A lone tyrosine stood out in this binding site, the only aromatic side chain on a mostly helical surface of charged and greasy residues. It belonged to the target, a plasmid stabilization protein from Hyphomicrobiales.

Target sequence: MRVELAAKAESDLRDIALFIAADNPARAMSFYEELETACLELARFPERFQVIHSSDGAEIRRRVYGKYVILYRFFKIRIVVLRVVRGSINLDALFDGSDSEI

Starting minibinder, 94 residues long: QKIIIKFLYFFYYYFDDDDDEDYKKILNQFLNYYELASAIYTAMMKKAKKNAKKGKNKKENKKLQALADGAIDFFLGRLIARVRAIKRRRRRRQ

Folding the sequences together gives this model.
């Protein structure tokens, strides 16, 4: 089973690290590694985490990691990490006008 | 300078057998990691210079400089590992 990060998820990780680097650049590197590891660990038990959206047999799940939420889709033998966002983000806005995350 | 040469050599090796879509993905990921490494390096060096002027912990600043110097190599290593994994997976499918 393989975990892939969508382009938007890669940008999310970069933006989080850049935000932290403004005040704590050493922590930016370590936290980037922590988030990436948390994404890769989804392969262990991909159905463990809460379904937050379901449409046409496609399920989007979330894993909470500190102040952030990892949004991913599990389908067949693939996990696609869609986004990594602050937990305070309005999830309804993310699903507006789309079958899946961008 | 050395990182750019290593990147061009690695891309040249991959171009012998790759299609355009893999090339674009690899190039975009390199640019993303290079920009991130450069921004973190700059932030680390700026912070180390401020601490040195205030006479603060020299050992902490030296550690911060070492991390900044290694940031580009750190992200380049992750890029190389991802590219090798993509190539290994495509070979199995063929």
């Amino acid at each position: 089973m393989r975990v892939e990060l969508a382009a938007k998820a890669e940008s999310d990780l970069r933006d989080i690290a850049l935000f932290i680097a403004a005040d704590n650049p050493a922590r930016a590197m370590s936290f980037y590694e922590e988030l990436e590891t948390a994404c890769l660990e989804l392969a262990r038990f991909p159905e463990r985490f809460q379904v937050i959206h379901s449409s046409d047999g496609a399920e989007i799940r979330r894993r909470v990691y500190g102040k952030y939420v990892i949004l991913y889709r599990f389908f067949k033998i693939r996990i696609v990490v869609l986004r990594v966002v602050r937990g305070s983000i309005n999830l309804d806005a993310l699903f507006d006008g789309s079958d899946s995350e961008i | 300078q050395k990182i750019i040469i290593k990147f061009l050599y690695f891309f040249y090796y991959y171009f012998d057998d790759d299609d355009d879509e893999d090339y674009k993905k690899i190039l975009n990921q390199f640019l993303n990691y290079y920009e991130l490494a450069s921004a973190i390096y700059t932030a680390m060096m700026k912070k180390a210079k401020k601490n040195a002027k205030k006479g603060k912990n020299k050992k902490e600043n030296k550690k911060l400089q070492a991390l900044a110097d290694g940031a580009i190599d750190f992200f380049l290593g992750r890029l190389i590992a991802r590219v090798r994994a993509i190539k290994r997976r495509r070979r199995r499918r063929q």

All structures and effects described here are predictions from a structural model, plausible but untested by experiment. Each mutant was built from, and compared with, the best design so far, called the reference. The first reference was the starting design, which could not be placed reliably on the target.

The first mutant combined L36K and A39G in the binder's second helix with L64F in its third, and would be expected to bind more weakly than the reference. With neither design settling into a dependable position, contacts could not explain the loss.

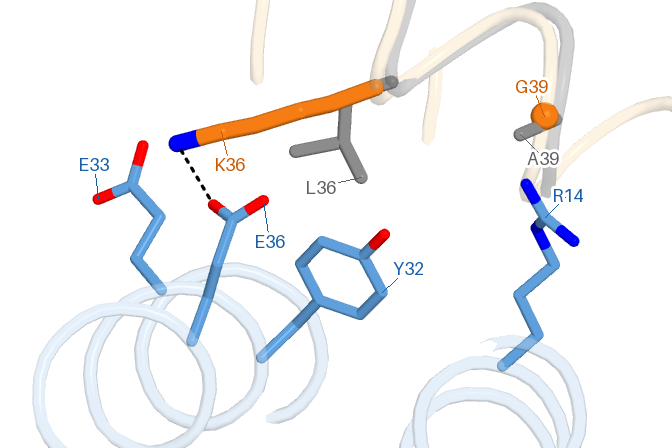
L36K and A39G near target Arg14, Tyr32 and Glu36, with the old binder laid onto the new pose, old side chains gray, new ones orange and target residues blue. Each close-up shows one of several predicted models, with close polar atoms joined by dashes; a bond that most other predictions lack is treated as absent in the text.

Next came E35A and I40Y in the second helix with F75A in the third, classed as reducing predicted affinity. The mutant shed a negative charge, gained one ring and lost another, and its placement stayed uncertain.

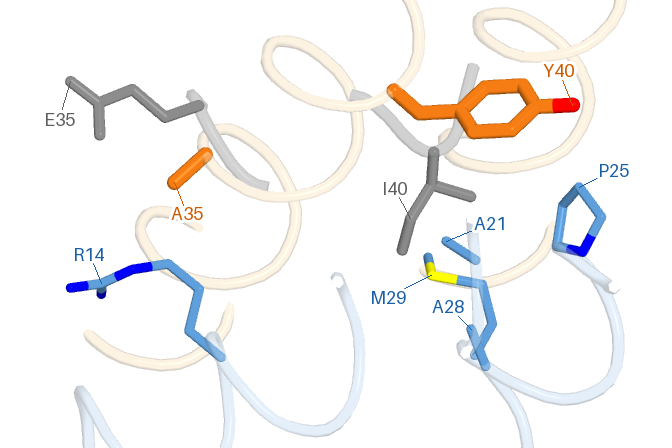
I40Y and E35A near target Arg14, Pro25 and Met29.

Modeling suggested that N32E, I40Y and L64W together loosened binding, again without a reliable interface. Both mutants with tyrosine at binder position 40 had now fared worse, although neither tested it alone.

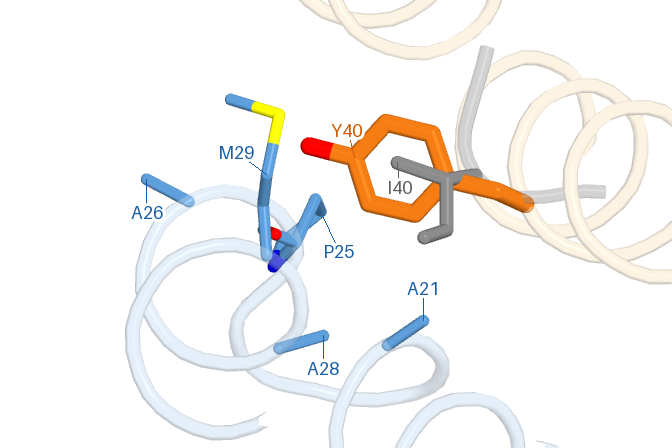
I40Y near target Ala21, Pro25 and Met29.

For the binder carrying F74L, R78H and A85W, all in the third helix, computed association was less favorable than for the reference. No trustworthy interface emerged to show why.

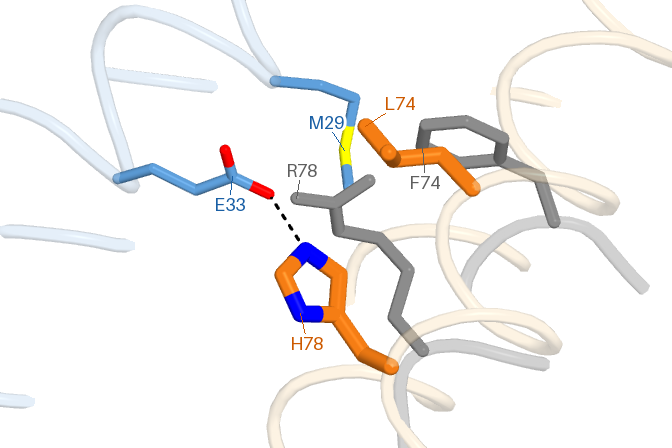
R78H and F74L near target Met29 and Glu33, with the old binder laid onto the new pose.

With L64H alone, predicted recognition of the target was about the same. A more polar side chain at this third-helix position left the binder's placement unresolved, and the replacement was not kept.

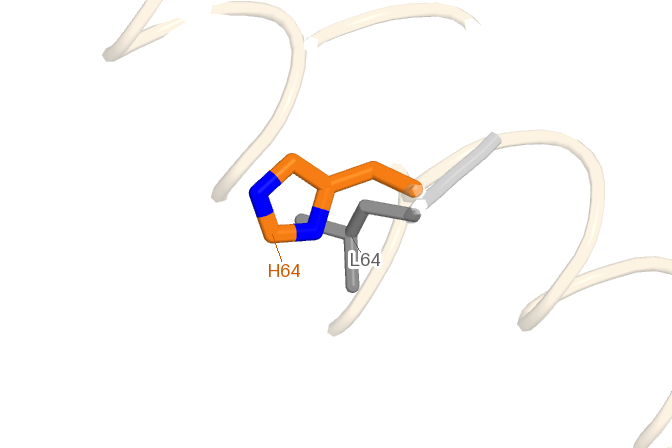
L64H, with the old binder laid onto the new pose and no target residue near enough to draw.

One would expect the F74Y and A85G mutant to bind about as tightly as the reference. Adding a hydroxyl and removing a methyl along the third helix produced no clear docking arrangement.

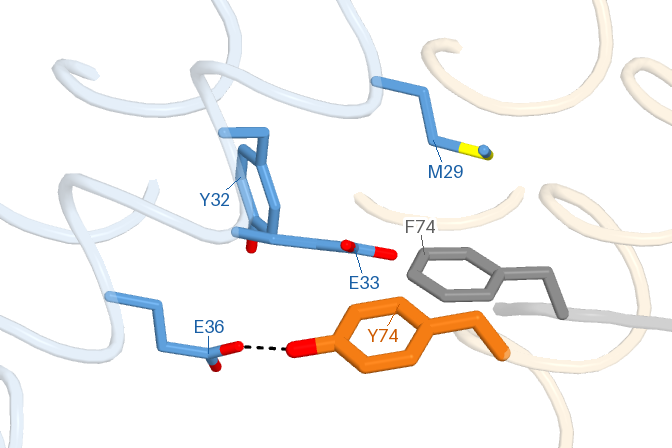
F74Y near target Met29, Tyr32 and Glu33.

Pairing L36A with R78H lowered predicted affinity. These replacements trimmed a greasy side chain and shortened a basic one, but the geometry was too uncertain to blame either.

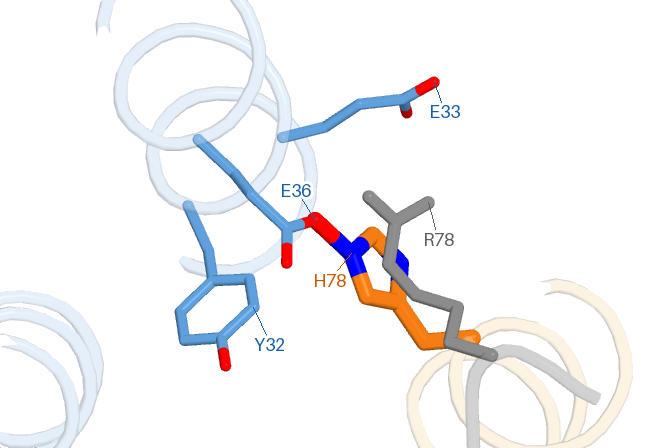
R78H near target Tyr32, Glu33 and Glu36.

The model suggested that I40D with R82M also loosened binding. Adding an acid to the second helix and removing a base from the third reduced the binder's positive charge without defining its position.

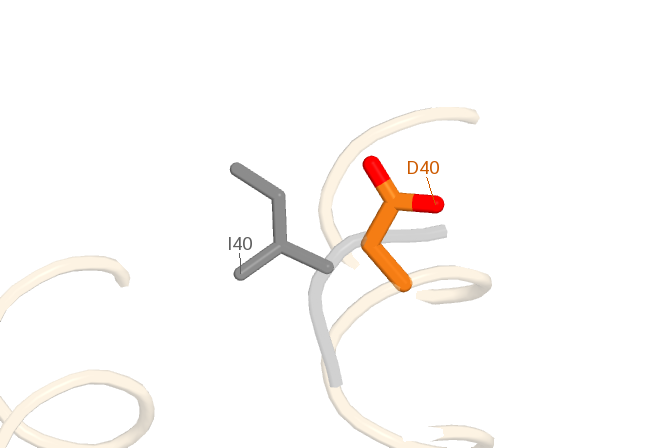
I40D, with the old binder laid onto the new pose and no target residue within drawing range.

For the mutant carrying A71W and R89E, predicted association was on par with the reference. A bulky ring and a charge reversal in the third helix yielded no contacts firm enough to interpret. The starting design remained the reference.

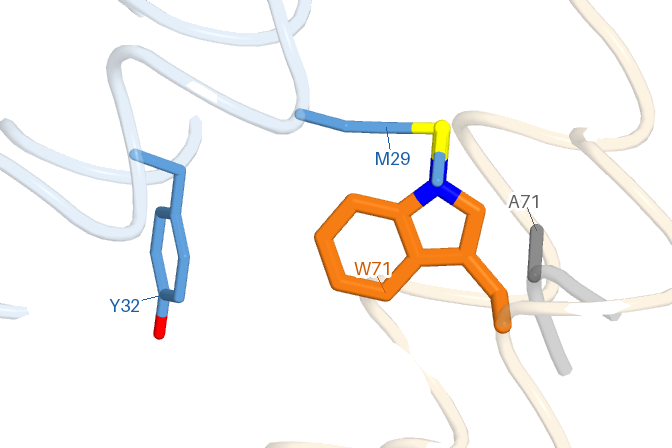
A71W near target Met29 and Tyr32.

In the I40V and M44L mutant, predicted recognition of the target was better. A credible interface now appeared: binder Val40 rested against target Pro25 and Met29, while binder Leu44, a turn farther along the second helix, also met Pro25. Proline's ring and methionine's flexible chain offer nonpolar surfaces, which the reshaped side chains probably fitted better. Neither replacement could take sole credit, and both were carried forward.

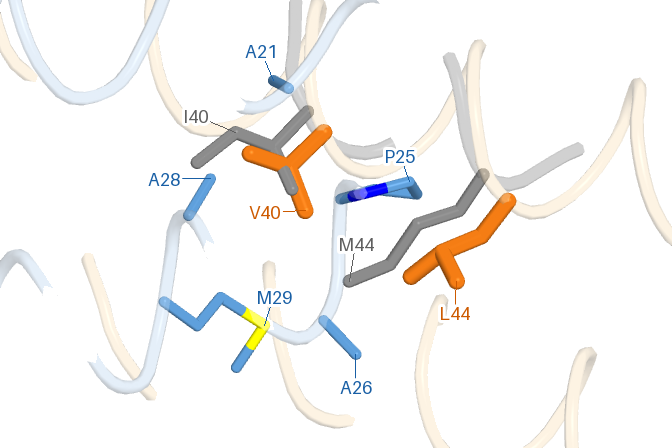
I40V and M44L near target Ala21, Pro25 and Met29.

One would expect the Y33F mutant to bind far more tightly than this new reference. Binder Tyr33, in the second helix, had both leaned on target Tyr32 and hydrogen-bonded to it. Phenylalanine kept the ring contact and gave up the bond. Elsewhere, binder Gln29 and Arg82 settled against target Glu10, and binder Arg78 against target Glu36. Burying a hydroxyl can cost more than its hydrogen bond repays, and removing this one may have let both helices sit more snugly. Y33F joined the reference.

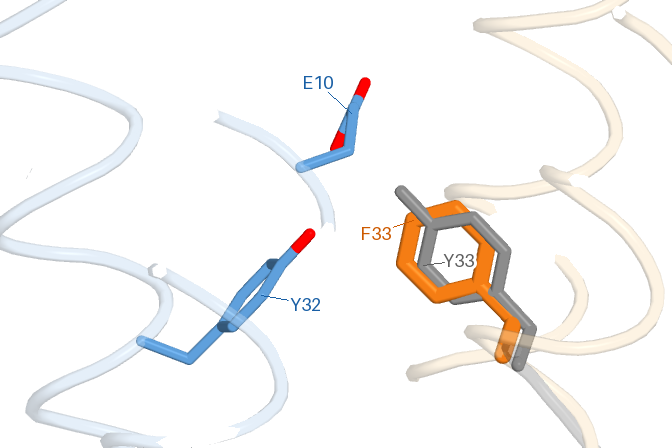
Y33F near target Glu10 and Tyr32.

The second-helix trio E35D, L36Y and V40S was classed as sharply reducing predicted affinity. In the reference, binder Glu35 formed a salt bridge with target Arg14 and touched Leu18. Binder Leu36 nestled among target Arg14, Ala17, Leu18 and Tyr32, while binder Val40 covered target Pro25 and Met29. The mutant could no longer be placed reliably. Aspartate may have been too short, tyrosine too bulky or serine too polar, but their effects could not be separated.

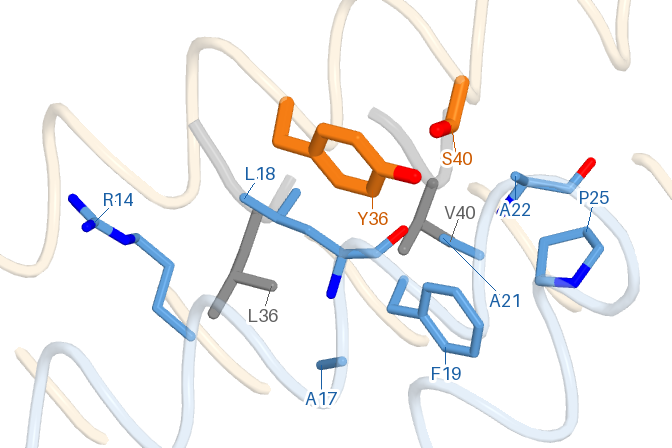
L36Y and V40S near target Arg14, Ala17, Leu18 and Pro25, with the mutant laid onto the earlier design's pose.

The modeled complex suggested that F74W with R78Y greatly loosened binding. Binder Trp74 met target Met29 and Glu33, just as phenylalanine had. Binder Tyr78 lay against target Tyr32 and Glu33, but could not reproduce arginine's salt bridges to Glu33 and Glu36. Farther away, binder Leu36 lost touch with target Arg14, and binder Arg89 with target Glu4. Removing a positive charge beside two acids was a plausible cause, though the larger ring at position 74 may have contributed.

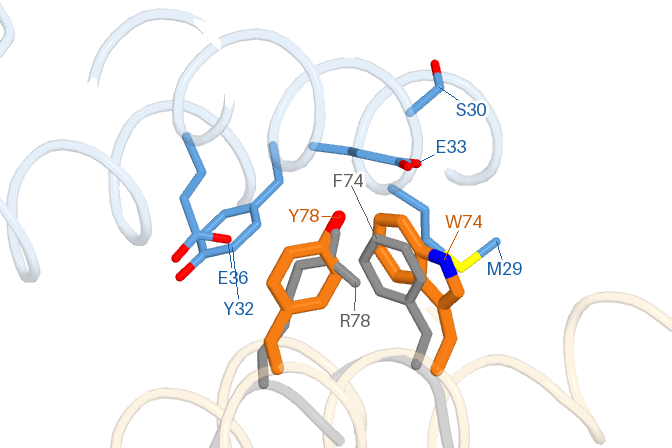
R78Y and F74W near target Met29, Tyr32, Glu33 and Glu36.

For the binder carrying Q29L, R89A and R92E, computed association was favored over the reference. Binder Leu29 stayed against target Glu10 without glutamine's hydrogen bond. Near the end of the third helix, binder Arg89 had touched target Glu4 and hydrogen-bonded to the backbone of Val3, but it had also sat close to the positively charged target Arg2. Alanine dropped all of these contacts, and position 92 had no lasting partner before or after. Meanwhile, binder Lys25 gained a salt bridge to target Glu4, and binder Arg93 was no longer near the target's own Arg78. Relief of charge repulsion may have outweighed the lost hydrogen bonds. All three replacements were kept.

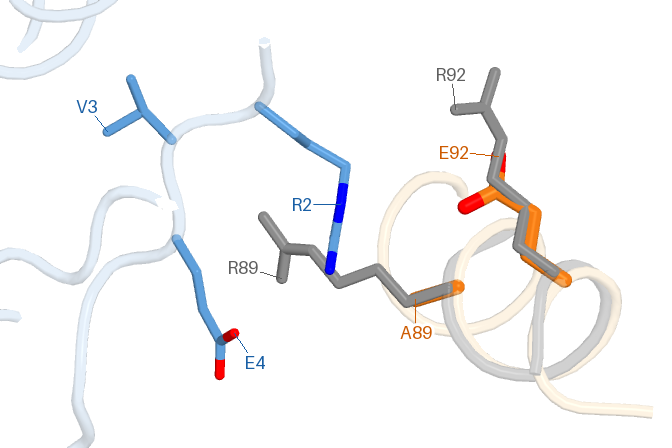
R89A and R92E, shown with target Arg2, Val3 and Glu4.

In the L36I mutant, predicted recognition was essentially unchanged. Isoleucine still reached target Arg14 and Tyr32, but not Ala17 or Leu18. Binder Arg78 gained packing against target Glu33, while binder Leu67 parted from target Met29. These shifts may have roughly canceled, and the reference kept its leucine.

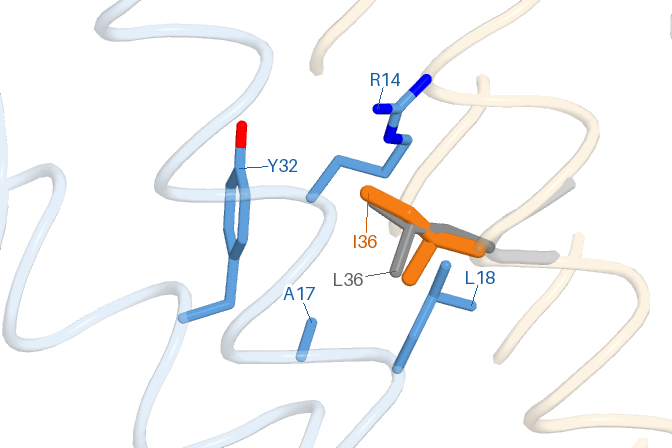
L36I near target Arg14, Ala17, Leu18 and Tyr32.

One would expect the E35K and R78H mutant to bind far more weakly than the reference. Binder Lys35 lost glutamate's salt bridge to target Arg14 and only grazed Leu18. Binder His78, shorter and mostly uncharged, still met target Tyr32 but bridged to neither Glu33 nor Glu36. Binder Phe75 also left Tyr32, although binder Lys47 gained a hydrogen bond to the backbone of target Asp23. Broken charge pairs on both helices probably explained the drop, with neither replacement tested alone.

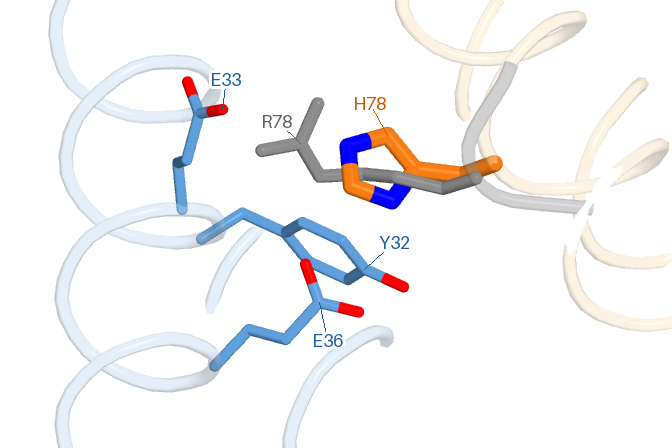
R78H near target Tyr32, Glu33 and Glu36.

The best design overall carried Q29L, Y33F, I40V, M44L, R89A and R92E. It had a confidently modeled interface and was predicted to bind far better than the start.

Final sequence: QKIIIKFLYFFYYYFDDDDDEDYKKILNLFLNFYELASAVYTALMKKAKKNAKKGKNKKENKKLQALADGAIDFFLGRLIARVRAIKRARRERQ

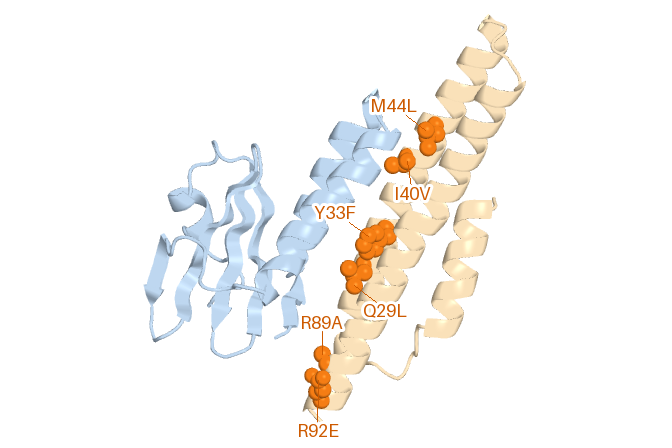
The whole final complex, with the target pale blue, the binder pale orange and the side chains that differ from the start as orange spheres.

Against this target, the predictions favored two binder helices sharing a nonpolar center. In the second helix, that meant phenylalanine rather than tyrosine at 33, facing target Tyr32, with leucine or isoleucine at 36 and the Val40 and Leu44 pair over target Pro25. From the third helix, binder Leu67, Ala71, Phe74 and Phe75 gathered around target Met29.

Around that center, the predictions favored complementary charges: binder Glu35 for target Arg14, binder Arg78 for target Glu33 and Glu36, binder Arg82 for target Glu10 and Glu36, and binder Lys25 for target Glu4. Although the evidence came from combined replacements, they argued against giving up Glu35 or Arg78, putting polar or aromatic side chains at binder positions 36 and 40, or leaving a positive charge beside target Arg2.